The binder covers a patch on a four-helix bundle protein from Candidatus Wirthbacteria, where the target's N-terminal segment lies beside the ends of its helices. Aromatic and aliphatic side chains share this surface with charged groups and exposed backbone. All structures and binding changes described here are computed predictions, not experimental observations.

Target sequence: MSYPQFEDLKVWQKARELTVATATVLVSCVDDRIRDQLQRDSLTILNNIAKGYERKGSHEFDRFLYIARGYCGEYKSTLYVAEDLRCISVEQRTALYETCTDIAKMLSGLIKHLKEDHAGPAPEVKVVEASAA

Starting binder, a 73-residue minibinder: MSFKAFLALMAIIKAIFKVDDEDKLYKIAKILSKYFSKKQIRLALLLLYGDEEETEKKFKEIEKLIEEVKKEQ

Backbone model:
């Protein structure tokens, strides 16, 4: 019986798909800053999932999943600027946005279930009600 | 639950959805029922399959097997 690796995680597989789709869609984008930002964001999502898994601790995994979810937000925000600057079409923005949204939903579900399984201390983030932003 | 136990759970869940042999399914369901909680099983499913709806569907399949094992004891 082989041990599961981060490659077995569906959320990692979807983040890998996003990274490849980002590179493919933005090959024609003349705005280097926007192209580089989106590519960096997609890789950061992917790699935080992998890094969190490799930490082999429940509290550390949650932390990296929160970081990855934050970068999903940054990626989606940047997509609107890419569309406004005509680096991508509305169809391309919609497809990338949907894929990234699916990843964010998976991350949110995992974070929720990780909190429930541990029953004990939440991730080492300061009190959630204080940060209710 | 230890990290080794969690890795074993994920491996067991991967196996349960590859196997069509009733004897092997019964043995796997016994292990799941004896050593792991419903919450732990849901988390492992969500890690492997990602989607809440698919996770719940697969969880219900596992739950049926566990209930059958409990009735046979």
């Amino acid at each position: 019986m082989s041990y599961p690796q981060f490659e077995d995680l569906k959320v990692w597989q979807k983040a890998r798909e996003l990274t490849v789709a980002t590179a493919t869609v933005l090959v024609s984008c003349v705005d280097d800053r926007i192209r580089d930002q989106l590519q960096r964001d997609s890789l950061t999502i992917l790699n935080n999932i992998a890094k969190g898994y490799e930490r082999k601790g429940s509290h550390e995994f949650d932390r990296f999943l929160y970081i990855a979810r934050g970068y999903c937000g940054e990626y989606k925000s940047t997509l609107y600027v890419a569309e406004d600057l005509r680096c991508i079409s509305v169809e391309q923005r919609t497809a990338l946005y949907e894929t990234c949204t699916d990843i964010a939903k998976m991350l949110s579900g995992l974070i929720k279930h990780l909190k429930e399984d541990h029953a004990g201390p939440a991730p080492e983030v300061k009190v959630v009600e204080a940060s209710a932003a | 639950m230890s990290f080794k136990a969690f890795l074993a759970l994920m491996a067991i869940i991967k196996a349960i959805f590859k196997v069509d042999d009733e004897d092997k399914l019964y043995k796997i369901a016994k292990i799941l029922s004896k050593y792991f909680s419903k919450k732990q099983i849901r988390l492992a499913l969500l890690l492997l399959y990602g989607d809440e709806e698919e996770t719940e569907k697969k969880f219900k399949e596992i739950e049926k097997l566990i209930e059958e094992v409990k009735k046979e004891q």

From the binder's first helix, F3 rests on target K56, L7 on Y3 and P4, and M10 on P4, while K14 forms a salt bridge with target D8. From its third helix, R42, L43, L46 and L47 cover target L9, F61, G109, L110, H113 and L114. Each variant is made from the best design so far, called the parent, and compared with it.

## Variant 1: G50A

The binder with G50A is expected to bind the target less avidly than the parent. Binder G50 sits in a loop and only grazes target K10 and M106. With alanine there, the model finds no reliable placement for the binder. Glycine can adopt backbone angles that other residues resist, so the loop may need that freedom, though the contacts cannot confirm it. G50 stays.

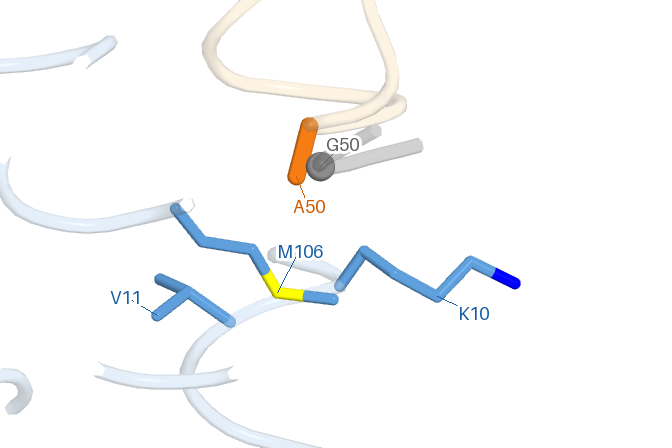
G50A near target K10, V11 and M106, with the old side chain in gray, the new one in orange and target residues in blue. In every panel, a dashed line is a polar contact in that particular model; the description keeps to bonds found in a majority of the models.

## Variant 2: L47M

As modelled, L47M leaves the binder holding the target about as tightly as before. Leucine, in the third helix, lies against target L9, F61 and L110, and its backbone hydrogen-bonds to that of target K10. Methionine keeps all of this and also reaches target Y53 as the pose shifts. Exchanging one large hydrophobic side chain for another brings no clear benefit, and the parent is unchanged.

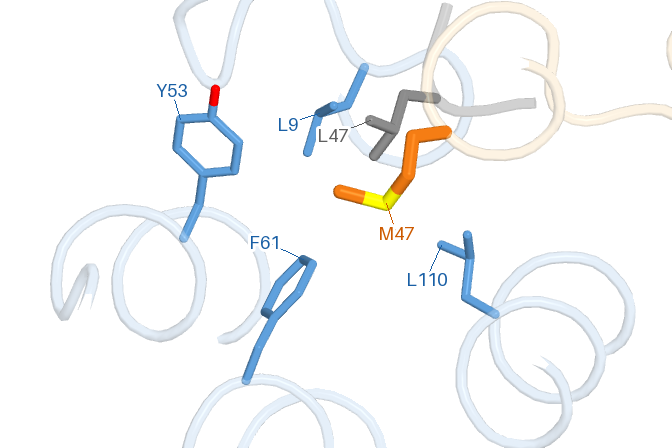
L47M with target L9, Y53, F61 and L110.

## Variant 3: L48Q/E52I

With L48Q/E52I, the computed complex seems more loosely bound. Binder L48, in the third helix, brushes target D8 and K10, and E52, in the fourth, brushes target G109 and H113. The variant has no dependable pose. Such light contacts do not explain the loss, and this pairing cannot show which swap is responsible. Neither is kept.

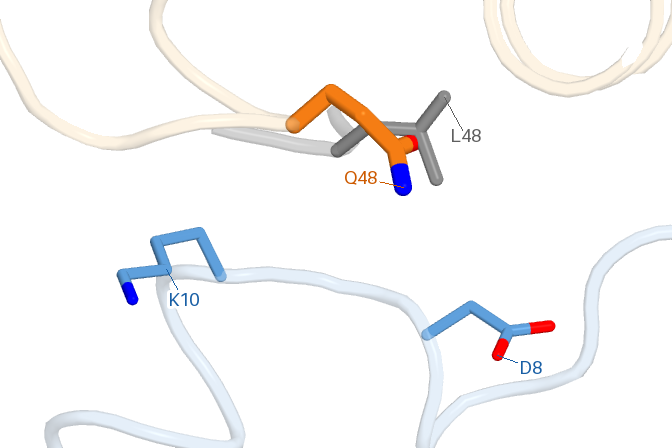
L48Q with target D8 and K10.

## Variant 4: L47A

Relative to the parent, L47A is predicted to bind better. Alanine gives up the packing against target L9, F61 and L110 but keeps the backbone hydrogen bond to K10. Elsewhere, the backbone of binder M1 gains hydrogen bonds to target S58 and D117, and binder F3 meets target G57. A plausible reading is that a large side chain at position 47 acts as a prop, and removing it lets the start of the binder settle against the target. A47 is carried forward.

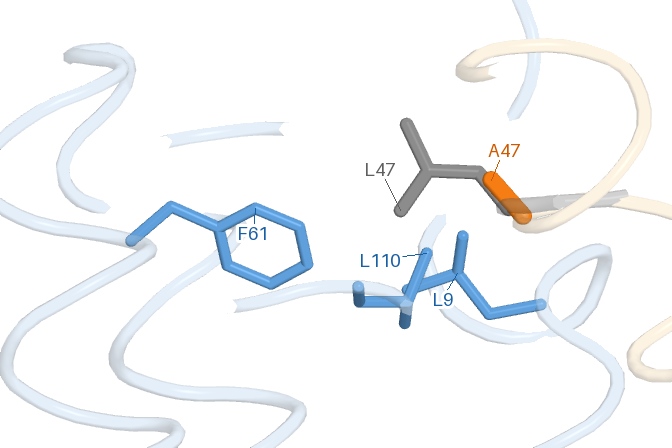
L47A with target L9, F61 and L110.

## Variant 5: L48Q

The predicted effect of L48Q alone is to weaken binding greatly. Again a light touch on target D8 and K10 gives way to a complex that cannot be placed with confidence, so this swap is harmful even without E52I. The leucine may support the binder's own hydrophobic packing, which a polar amide would disturb, but its target contacts offer no explanation. L48 stays.

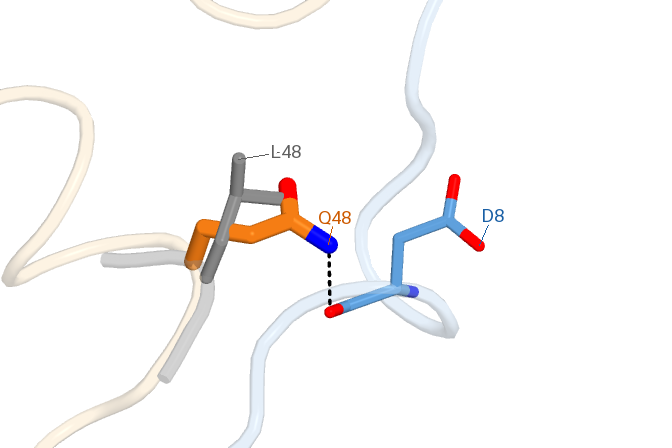
L48Q beside target D8.

## Variant 6: L46N

The binder with L46N is expected to bind more avidly than the parent. Leucine, in the third helix, packs against target G109 and H113, whereas asparagine merely skims target K10. The pose shifts: binder M1 trades its bonds to target S58 and D117 for a backbone-to-backbone hydrogen bond with H113, and binder F6 moves from target F61 to L9 and L110. Since asparagine contributes so little directly, the gain may come from this reseating. N46 joins the parent.

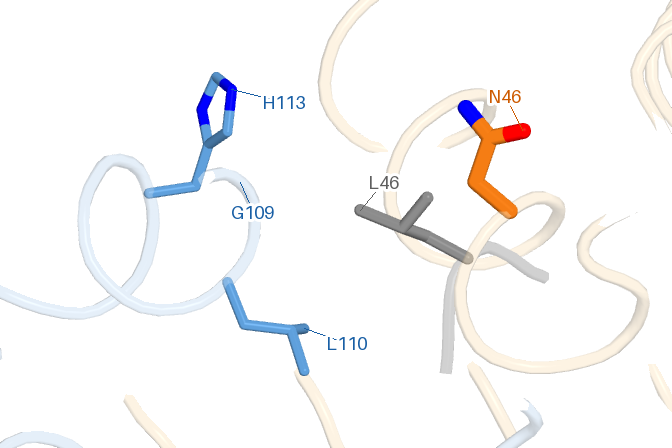
L46N with target G109, L110 and H113.

## Variant 7: L7Q/N46I

As modelled, L7Q/N46I leaves the binder gripping the target more tightly. In the first helix, leucine lies against target Y3 and Y53; glutamine hydrogen-bonds to Y53 and to the backbone of target P4. At position 46, isoleucine restores nonpolar contact, packing against target L110 and H113.

The pose moves again. Binder M1 returns from target H113 to D117, F6 returns from L9 and L110 to F61, and M10 gains target Y53. Both new side chains suit their surroundings, but this variant cannot divide the credit between them. Both are carried forward.

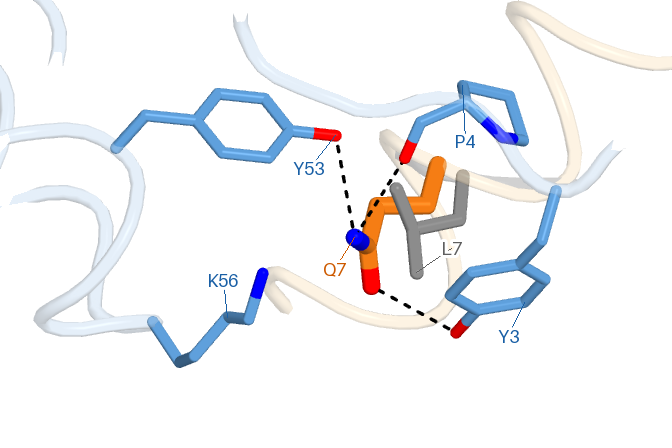
L7Q with target Y3, P4, Y53 and K56, the old binder laid onto the new pose.

## Variant 8: A47L

With A47L, the computed complex seems far more loosely bound. The restored leucine regains target L9, F61 and L110, and the backbone bond to K10 survives. However, binder F3 and F6 both lose target F61, and binder M1 loses D117. This supports the idea of a prop: bulk at position 47 appears to make its own contacts at the expense of those from the binder's N-terminal end. A47 stays.

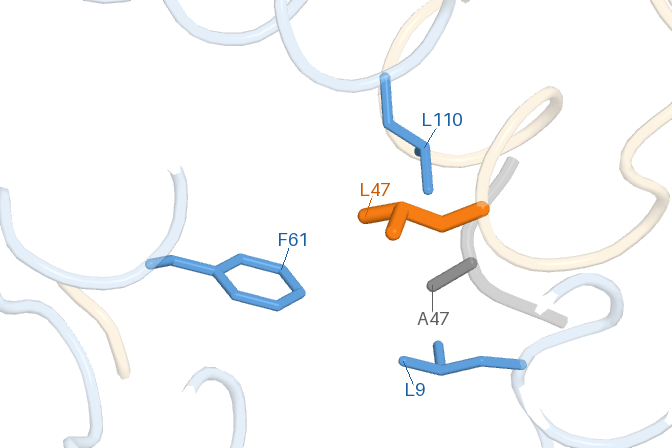
A47L with target L9, F61 and L110.

## Variant 9: I28L/S37T

Relative to the parent, I28L/S37T is predicted to bind about the same. Binder position 28, in the second helix, goes from no lasting contact to a faint touch on target M1, which binder A11 now also meets. Loop position 37 makes no steady contact as either serine or threonine. These conservative swaps at the margin are not kept.

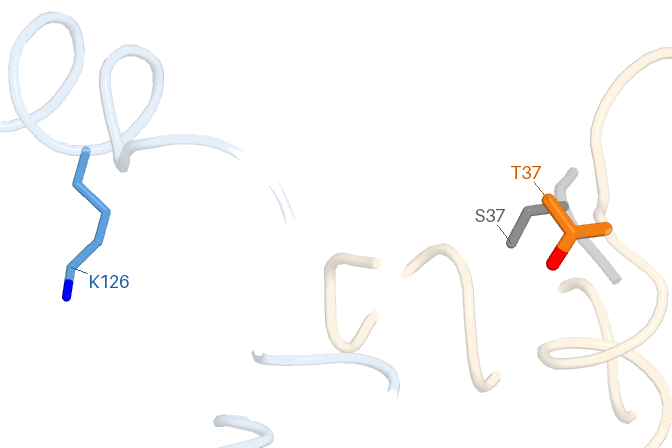
S37T with target K126.

## Variant 10: Y35F/E52D

The predicted effect of Y35F/E52D is to weaken binding. In the second helix, binder Y35 has no steady target contact, while phenylalanine packs against P121 and P123 in the target's tail. Binder E52 hydrogen-bonds to target H113 in this parent, and the shorter aspartate loses that bond. As the pose shifts, binder M10 gains target L9 and F6 loses F61. The new packing apparently fails to repay these losses, though neither swap can be blamed alone. The parent stands.

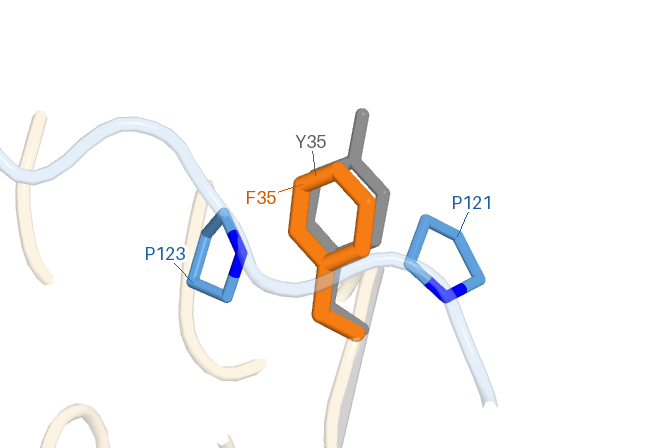
Y35F with target P121 and P123, the old binder laid onto the new pose.

## Variant 11: Q7M/A47H

The binder with Q7M/A47H is expected to bind far less avidly than the parent. No trustworthy pose emerges, so the explanation rests on chemistry. Methionine cannot reproduce the glutamine's hydrogen bonds to target P4 and Y53. Histidine puts a bulky, polar ring at position 47, which faces a hydrophobic patch of the target. Either could be costly, and both are discarded.

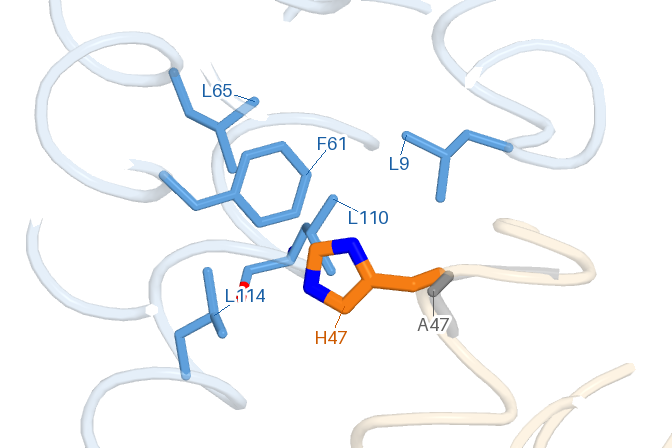
A47H with target L9, F61, L65, L110 and L114, the variant laid onto the earlier design's pose.

## Variant 12: Q7L

As modelled, Q7L leaves the binder holding the target much less tightly. Leucine packs against target Y3 and Y53 but cannot hydrogen-bond to Y53 or the P4 backbone. Binder M1 switches from target D117 to S58, and binder L43 gains target L110. With I46 unchanged, this variant isolates the value of glutamine at position 7. Its amide likely satisfies polar groups among the target's rings that leucine can only cover. Q7 stays.

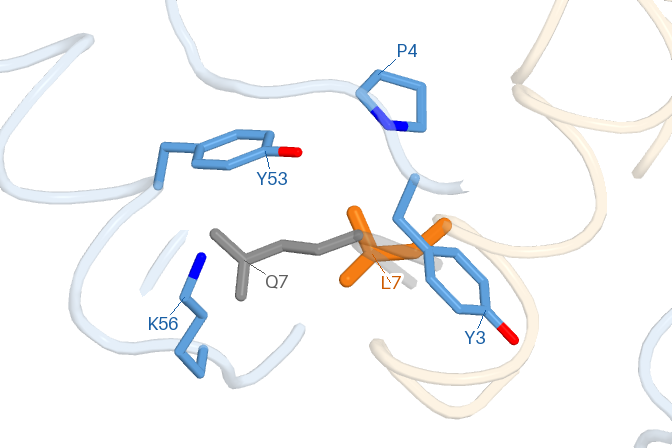
Q7L with target Y3, P4, Y53 and K56.

## Variant 13: S37P/L43K

With S37P/L43K, the computed complex seems far more loosely bound. Binder L43, in the third helix, spans target H113, L114 and D117. Lysine retains only H113, and binder F6 loses target F61. A charged side chain is probably a poor partner for L114, and no salt bridge to D117 forms in compensation. Position 37 still makes no steady contact, but proline could strain that loop, so the blame remains uncertain. Neither swap is kept.

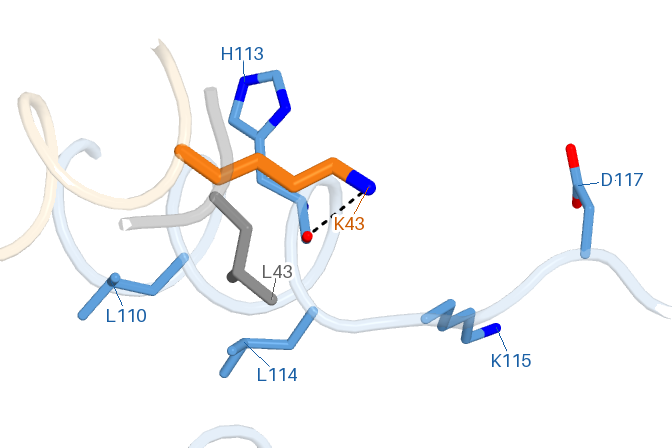
L43K with target L110, H113, L114, K115 and D117.

## Variant 14: K14R/K39S

Relative to the parent, K14R/K39S is predicted to bind better. In the first helix, arginine preserves the salt bridge to target D8, while also packing against P4 and hydrogen-bonding to the backbone of S2. Its broad guanidinium group can serve more partners than lysine's amine.

In the third helix, K39 has no steady target contact, whereas the short serine hydrogen-bonds to target H113 and E116, and its backbone also engages H113. Nearby, binder L43 gains target L110 and I46 gains G109. Either swap may supply the improvement, and both are carried forward.

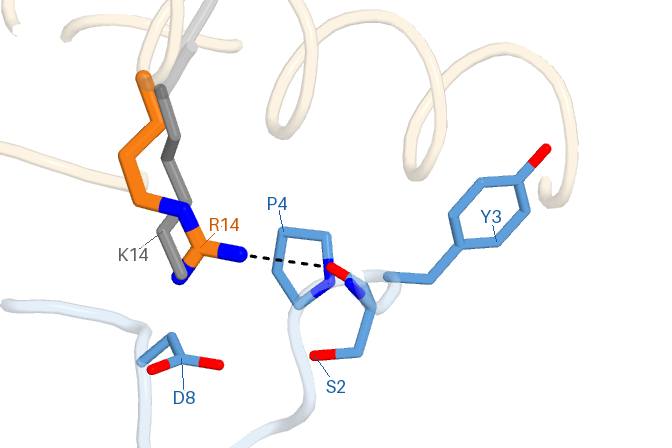
K14R with target S2, Y3, P4 and D8.

## Variant 15: F36Y

F36Y is predicted to leave binding essentially as it is. This binder loop position makes no lasting target contact with either ring, so the added hydroxyl has no evident partner on the target. F36 stays.

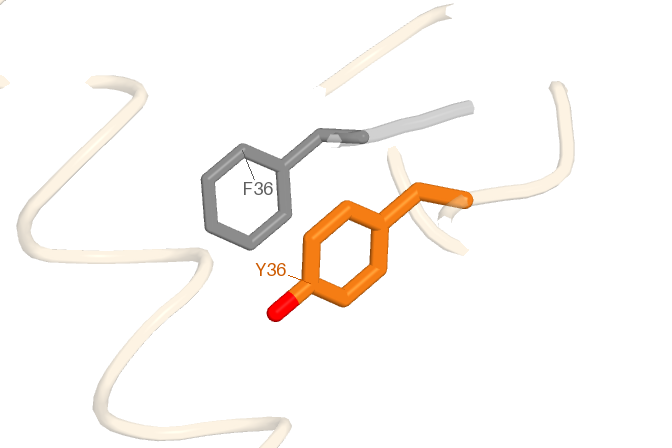
F36Y, with no target residue close enough to be drawn.

## Variant 16: Q40R/A47F

The binder with Q40R/A47F is expected to bind far less avidly than the parent. In the third helix, arginine replaces the glutamine's hydrogen bond to target D117 with packing and a salt bridge. Phenylalanine at position 47 lies against target L9, F61, L110 and L114, but the backbone bond to K10 disappears.

In the shifted pose, binder S39 and L43 gain target D117 and E52 bonds to H113, while binder M1 loses D117 and F3 loses G57 and F61. The resemblance to A47L suggests that bulk at position 47 is again at fault, although Q40R is never tested alone. Both swaps are dropped.

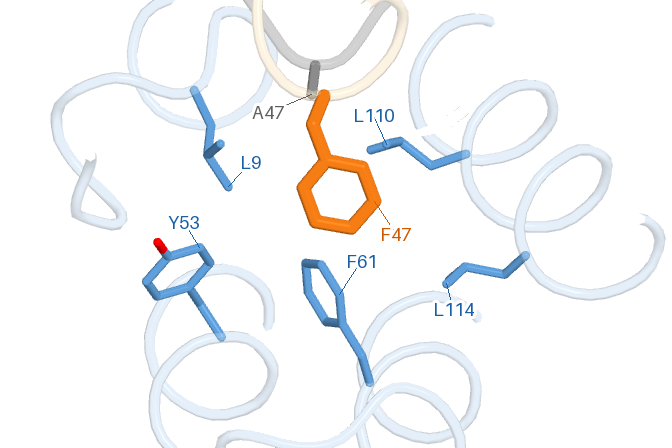
A47F with target L9, Y53, F61, L110 and L114.

## Variant 17: A8G

As modelled, A8G leaves the binder holding the target about as tightly as before. Alanine and glycine alike only graze target Y3 from the first helix, so the methyl group seems to matter little at the interface. A8 stays.

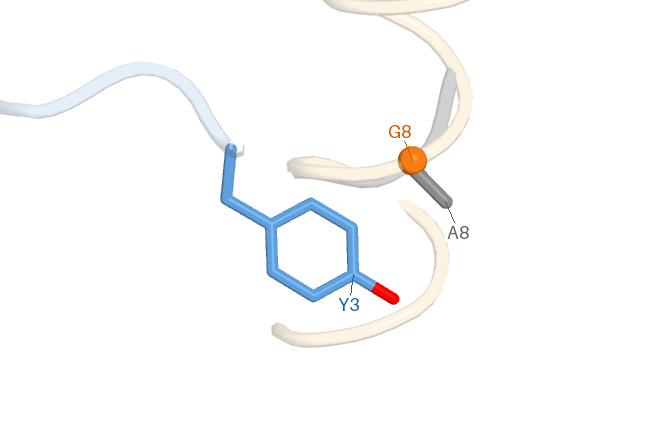
A8G beside target Y3, the old binder laid onto the new pose.

## The final design

The best design is variant 14, which differs from the start by L7Q/K14R/K39S/L46I/L47A. It is predicted to bind far better than the starting binder, and its interface is modelled with confidence.

Final sequence: MSFKAFQALMAIIRAIFKVDDEDKLYKIAKILSKYFSKSQIRLALIALYGDEEETEKKFKEIEKLIEEVKKEQ

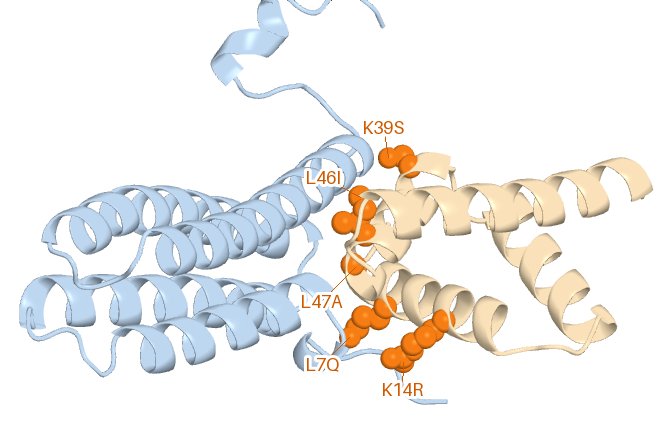
The whole final complex, with the target in pale blue, the binder in pale orange and the side chains that differ from the start as orange spheres.

## What this target wants

The predictions favor an interface carried by the binder's first and third helices. On the first, aromatic F3 and F6 cover target F61, and hydrophobic M10 lies against target P4, L9 and Y53. Position 7 favors glutamine, which hydrogen-bonds to target Y53 and the P4 backbone. Position 14 pairs a positive charge with target D8, and arginine there also reaches S2 and P4.

On the third helix, the favored design sets aliphatic L43 and I46 against the surface around target L110, with R42 resting on H113. Polar S39 and Q40 bond to the rim formed by target H113, E116 and D117. The preferences at positions 14, 39 and 43, and for isoleucine at 46, rest on paired swaps and are less certain. Position 47 favors a small side chain, with its backbone bonded to target K10.

The predictions argue against bulk at binder position 47, leucine at 7, glutamine at 48, alanine at 50 and, more tentatively, lysine at 43. Conservative swaps at 8, 28, 36 and 37 offer little. On this surface, added hydrophobic contact is a poor bargain when it costs the binder's first helix its seat on target F61 or its hydrogen bonds to the target.